The target is a DUF2017 domain-containing protein from Microbacteriaceae. Its site spans several helices and the loops beside them, mixing nonpolar patches with charged side chains. The binder is a helical miniprotein of 70 residues. All structures here are modeled, so every effect on binding is a prediction and not a measurement.

Target sequence: MIPFRRDGDALVLSLRDHERGLLTDLTTQLVQLLEGGDPGDPAVARLLPSAYPDDADAAAEFRRFTADDLTTRKIANARAVLATLADDPAGDEAADEPRRRGAGRRNRAHDERRLDTAAQQSWLRSLTDLRLTLGTRLGVTDEGFPEGHEAPQRVMHDVYDWLGYLQESLVQTLTR

Starting binder: VSVEDILKFLRNAYGDVFSFELDSLEKLYKEAKSEEEKEEVVERLQAIFGDSIEPFIAFEEERRRRKGLR

Modelled complex:
Amino acid sequence: MIPFRRDGDALVLSLRDHERGLLTDLTTQLVQLLEGGDPGDPAVARLLPSAYPDDADAAAEFRRFTADDLTTRKIANARAVLATLADDPAGDEAADEPRRRGAGRRNRAHDERRLDTAAQQSWLRSLTDLRLTLGTRLGVTDEGFPEGHEAPQRVMHDVYDWLGYLQESLVQTLTR
Amino acid sequence: VSVEDILKFLRNAYGDVFSFELDSLEKLYKEAKSEEEKEEVVERLQAIFGDSIEPFIAFEEERRRRKGLR
Repeated sequence: MIPFRRDGDALVLSLRDHERGLLTDLTTQLVQLLEGGDPGDPAVARLLPSAYPDDADAAAEFRRFTADDLTTRKIANARAVLATLADDPAGDEAADEPRRRGAGRRNRAHDERRLDTAAQQSWLRSLTDLRLTLGTRLGVTDEGFPEGHEAPQRVMHDVYDWLGYLQESLVQTLTR
Repeated sequence: VSVEDILKFLRNAYGDVFSFELDSLEKLYKEAKSEEEKEEVVERLQAIFGDSIEPFIAFEEERRRRKGLR
């Protein structure tokens, strides 16, 4: 399933139920992280980047002038993503026969969400922030994932890669 | 503020988590054969990193103005 497709100026996002739940959980945690603003949290340090590594005074000034606006903007973007995930699905018809005869299995395990131009930008920005947060938690470096992770953390490696796939799909759909 | 300045900023801020994306975009920018190909790279940088790029540009331009740099 291609996650994003164009429909005029809007995009249609297709999500499975567990994918929607996962994004809701991760994005809720992102909002909580930004609202807490713990300067000792390495994920906060990545979300509110530094600059000028060779000039400590410029670096401090940069952080002071940028951190509050970035925090406000990132929370607003994340809340727009949560609003998209909380809306009624666009692609499922409740009037259709949802039950399957014989097998009892439903083919309505995923739904479609509609993203206007503003939501598209909020999703782009929040996917970056989710990748920064999760990548930091997983210890991602330019060498990839660290060794020695237990099986539940290795499942989160797949989630991290999936977020990258989502963002690339969105970027390509917007730029063709 | 140049694309090279922006890429240096992004590498410093995100080089661990986004190293492969930055490597790819730097290569595409260096190898671009037209202004349209360069603009496409800039568009992709803005799409992924726009929240950070915009305030960096604004701050660096003001910093250069205060120091009399051009």

Mutations always refer to the binder. Each round is compared with the template, the best design so far.

Q: Do N12Y and A47L make this a better binder?

A: Yes, the prediction is that they do. In the first helix, N12 touches only target P53, while tyrosine also covers S50 and A51. In the second, L47 keeps alanine's contact with target L124 but loses a backbone hydrogen bond to R125. The larger side chains may bury more surface, though their shares cannot be separated. Both enter the template.

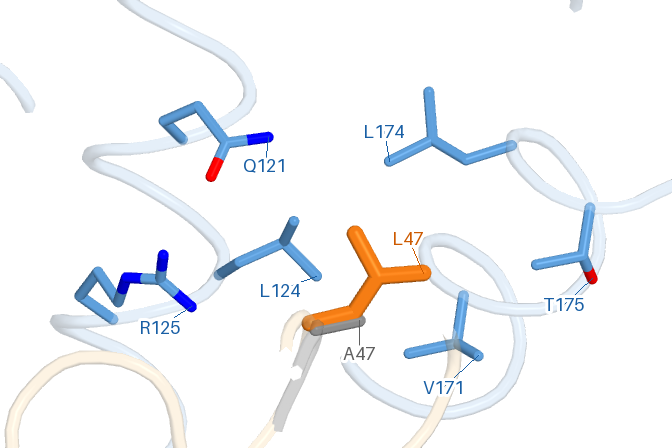
A47L near target L124, R125 and V171, with the old side chain gray, the new one orange and target residues blue. In every panel, a dashed line is a polar contact in that particular model; only those that persist from model to model count as bonds in the text.

Q: How would binding shift with L47I, P55I and R63K?

A: It would likely weaken. I47 adds target V171 to its contacts, and I55 reaches beyond T66 to the target's F62, D69, L70 and R73. K63, however, loses arginine's salt bridge to target D55 and only grazes Y52. That loss may outweigh the extra packing. The template stays.

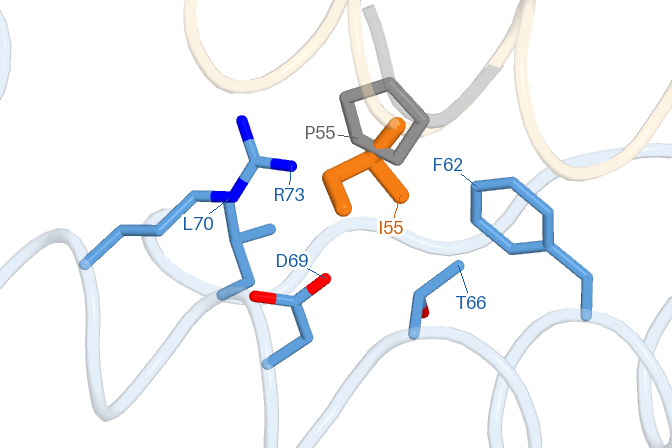
P55I with target F62, T66, D69, L70 and R73.

Q: Does binding get worse or better with F56I and E60R?

A: Most likely neither. I56 keeps phenylalanine's contact with target F62 but leaves Y52, and R60 gives up glutamate's hydrogen bond to that same tyrosine. These links seem dispensable, or are offset as binder Y14 gains contact with target R46. Neither mutation is kept.

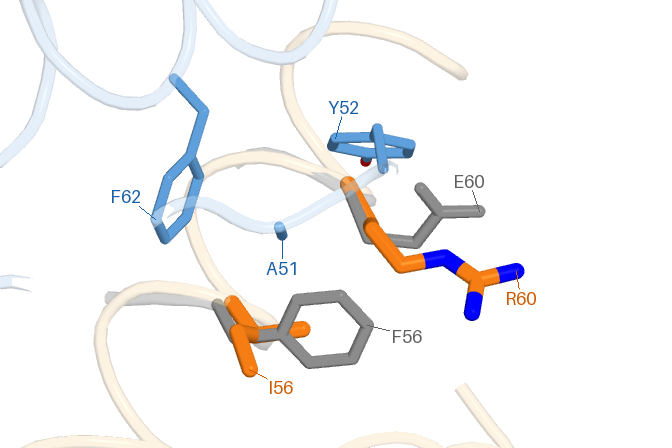
F56I and E60R with target A51, Y52 and F62.

Q: Is the binder worse than the template after F9I and E43I?

A: No, it is predicted to bind about the same. The smaller I9 holds target A51 but loses F62, while position 43 only brushes target T175 with either side chain. New packing between binder L47 and target L174 may compensate. The template is unchanged.

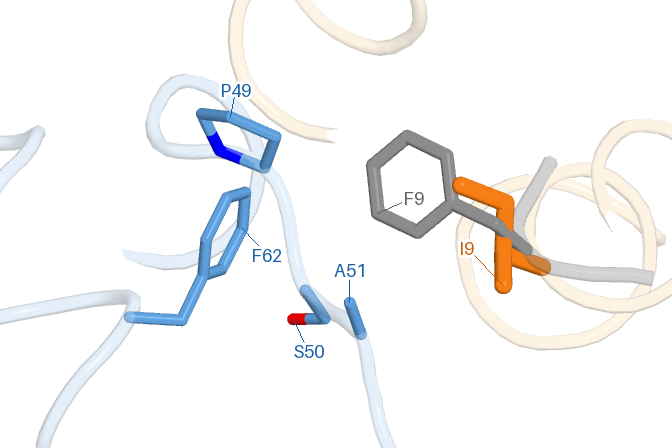
F9I with target P49, S50, A51 and F62.

Q: Do E21M and E54A improve the binder?

A: No, the modeled binding is no different. Binder E21 pairs with target R131, and E54 with R73 and R125. The uncharged replacements lose all these salt bridges. Such pairs can be worth little when water competes for the charges, which may apply here. Both mutations are set aside.

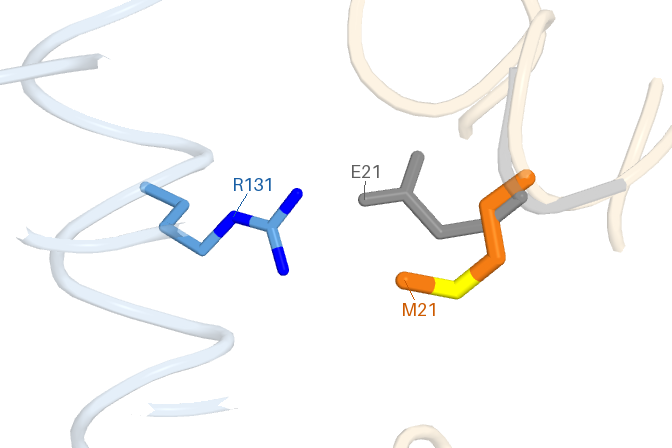
E21M beside target R131.

Q: What would happen to binding with F9I and E54A together?

A: It would probably weaken. I9 again loses target F62, and A54 loses the bridges to R73 and R125. Binder V17 also drops its backbone hydrogen bond to target Y160. Each mutation was tolerated with another partner, so small costs may be adding up. The template stands.

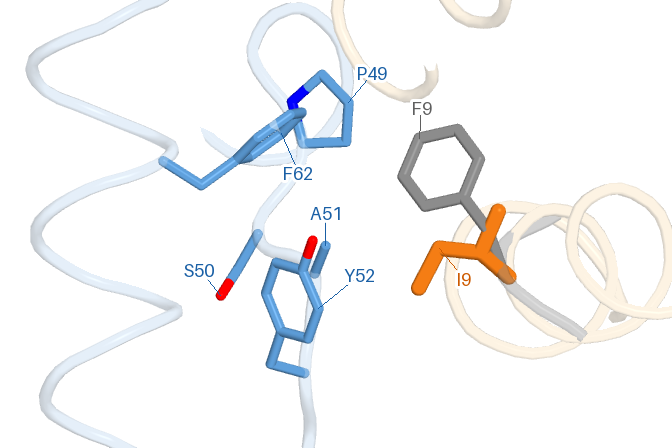
F9I with target P49, S50, A51, Y52 and F62.

Q: Can you tell me whether binding gets worse or better with Y14A and L47Q?

A: Neither, most likely. A14 loses the ring that lay against target P49 and L132, although binder A13 now meets P49. Q47 still rests on target L124, so a polar side chain of similar size appears able to serve there. Nothing is carried forward.

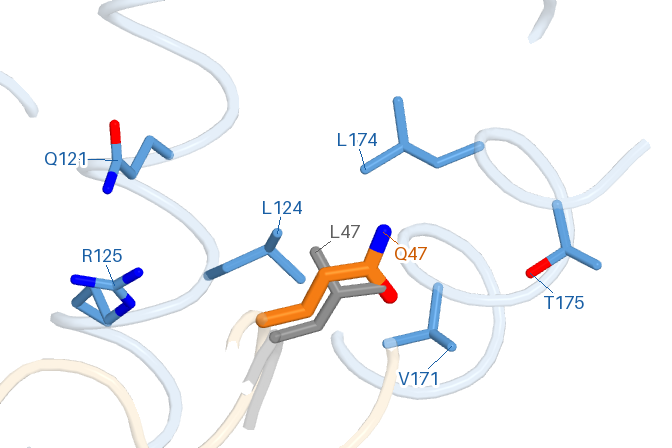
L47Q with target L124, R125 and V171.

Q: Is the binder worse after Y14H, V17I and Q46M?

A: No, it is expected to bind better. H14 keeps tyrosine's contacts with target P49 and L132. I17 retains L132 and the backbone hydrogen bond to target Y160, trading packing on Y160 for R46 and G135. Binder M46 has no lasting contact, where glutamine had a backbone hydrogen bond to target R125. Isoleucine's extra carbon may improve the fit, but no variant isolates it. All three join the template.

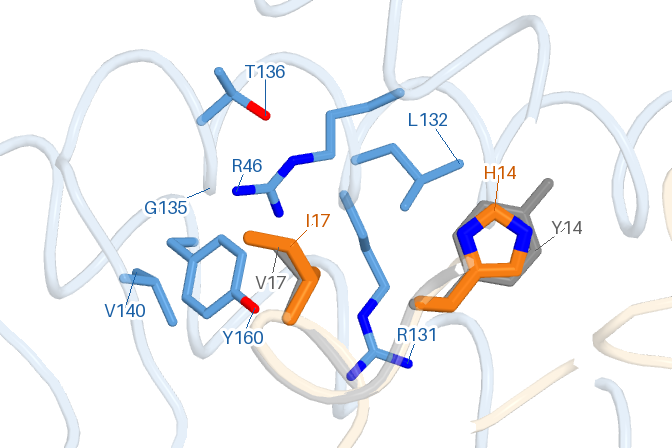
V17I and Y14H with target R46, L132, G135 and Y160.

Q: Do F9R, I17K and L47I make a better binder?

A: No, a worse one by prediction. R9 trades packing on target P49 and A51 for backbone hydrogen bonds to P49 and S50 and contact with F62. I47 keeps leucine's partners. K17 reaches farther, to target T136 and V140, but puts a positive charge beside R46. Repulsion and partial burial of that charge are plausible costs. The template remains.

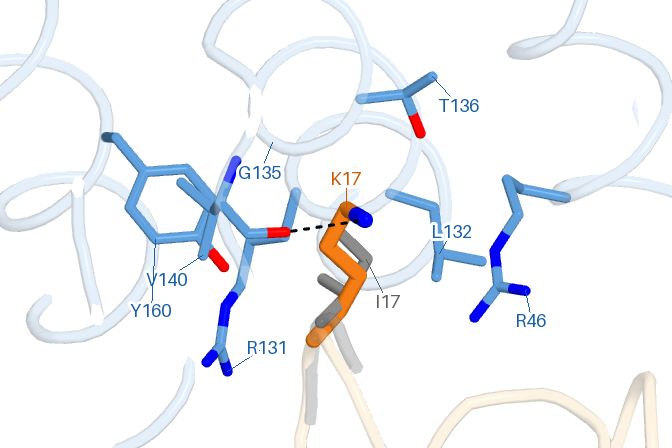
I17K with target R46, L132, G135, T136 and V140.

Q: How would binding shift with Y12N, H14Y and I17V?

A: It would likely weaken. All three restore starting residues. N12 loses target S50 and A51, V17 loses R46 while regaining packing on Y160, and Y14 touches the same residues as histidine. This supports the template's three residues as a group, without singling one out, and they stay.

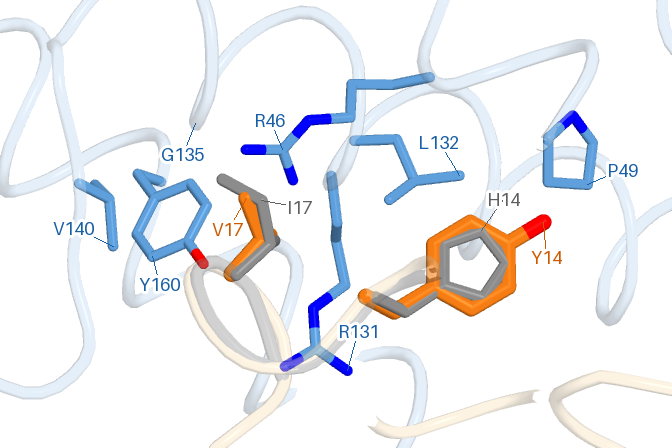
I17V and H14Y with target R46, P49, L132 and Y160.

Q: Does binding get worse or better with F18R and F59Q?

A: Much worse, most likely. Binder F18 lies against target T128, R131 and L132, and arginine leaves that patch for V140 and a backbone hydrogen bond to Y160. Q59 keeps target F62 and adds F65, but loses Y52 and E61. Replacing two aromatic rings with polar groups probably removes important nonpolar burial. Both are discarded.

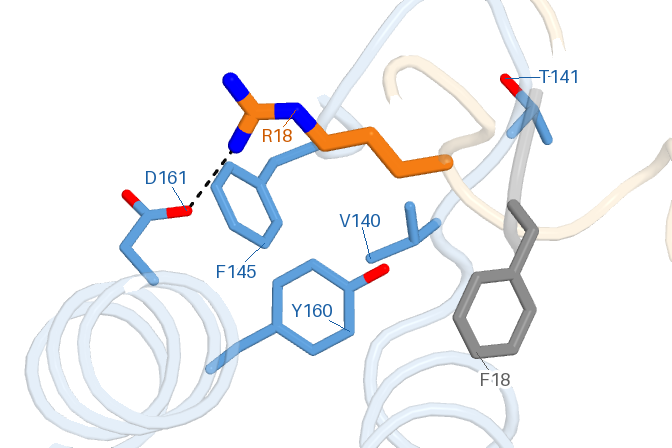
F18R with target V140, T141 and Y160, showing the old binder laid onto the new pose.

Q: Is the binder worse after S19K and E43Y?

A: No, predicted binding is about the same. K19 touches target D142 as serine does, forming no salt bridge despite the opposite charges. Y43 rests on target T175, as glutamate now does. The added bulk finds no new partners, and the template is retained.

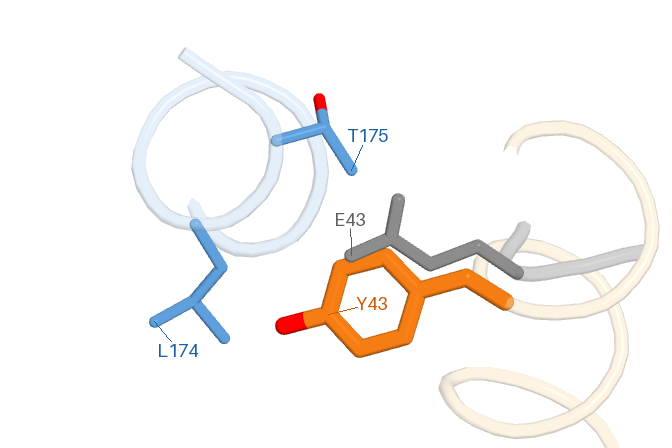
E43Y with target L174 and T175.

Q: Do F18W, E21L and P55R make the binder better?

A: No, the model makes it far worse. W18 keeps phenylalanine's partners, though its larger ring may fit poorly. L21 loses the bridge to target R131, a loss tolerated earlier. R55 gains a bridge to target D69 but sits near the positive R73. Crowding or repulsion could contribute, but the contacts do not settle the cause. None is kept.

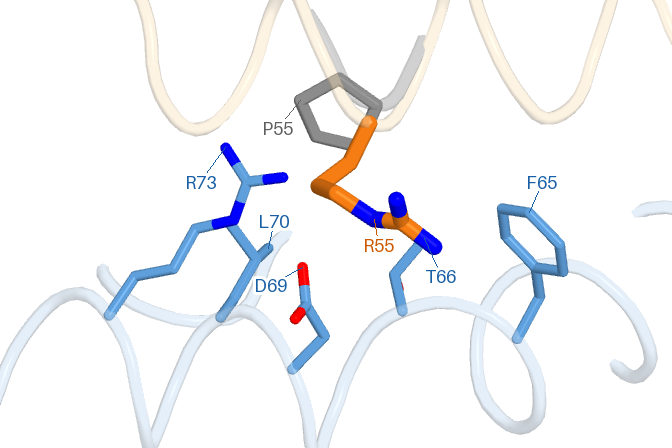
P55R with target F65, T66, D69, L70 and R73.

Q: How would binding respond to A13T and P55F?

A: It would probably not shift. T13 sits against target P49, which alanine only skims, but binder H14 loses that contact. F55 adds target D69 and R73 to proline's T66 and L70. There seems to be room for a ring, with no net reward. The template stays.

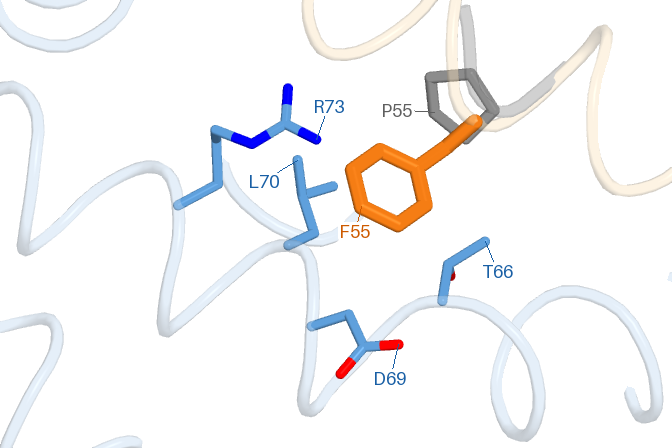
P55F with target T66, D69, L70 and R73.

Q: Would you expect worse or better binding with P55G and F59Y?

A: Most likely neither. G55 gives up firm contact with target T66 and L70. Y59 keeps the ring's contacts with target Y52, E61 and F62, and adds F65 and a hydrogen bond to E61. The effects may cancel, or both may be small. Neither is adopted.

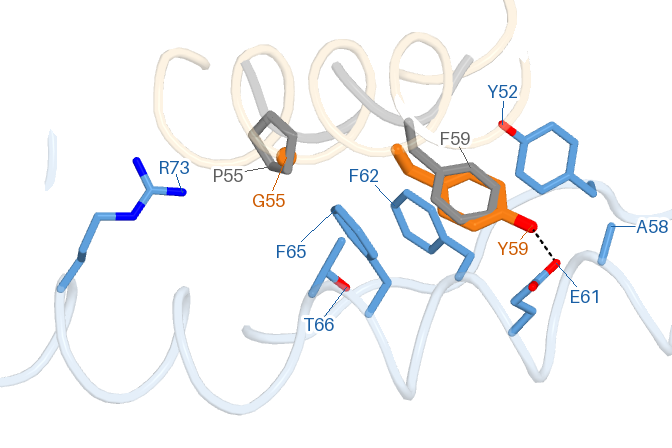
F59Y and P55G with target Y52, E61, F62, F65 and T66.

Q: Which design comes out best?

A: The one from round eight, carrying N12Y, Y14H, V17I, Q46M and A47L. It is predicted to bind better than the start, with a confidently modeled interface.

Final binder: VSVEDILKFLRYAHGDIFSFELDSLEKLYKEAKSEEEKEEVVERLMLIFGDSIEPFIAFEEERRRRKGLR

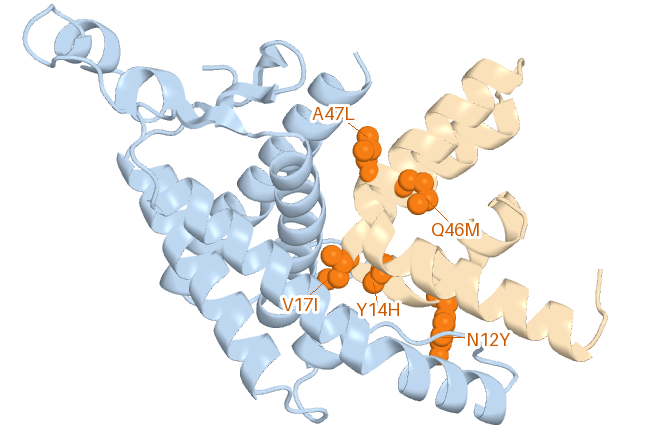
The final complex, with the target pale blue, the binder pale orange and side chains that differ from the start as orange spheres.

Q: What does this target want from a binder?

A: The predictions favor nonpolar side chains of the right size at two patches. Around target L132, these are binder I17 and F18, with histidine tolerated at 14. Along the target's P49 to P53 loop and nearby F62, they are Y12 and an aromatic ring at 59, either phenylalanine or tyrosine. Binder L47 suits target L124, though glutamine is tolerated, and R63 is worth keeping opposite target D55.

Binder positions 19 and 43 look permissive, and 55 accepts proline, glycine or phenylalanine in the combinations tried. The predictions discourage positive charge at 17, 18 or 55, tryptophan at 18, glutamine at 59, and losing F9 and E54 together. Each preference comes from mutations made in groups, so it remains an inference.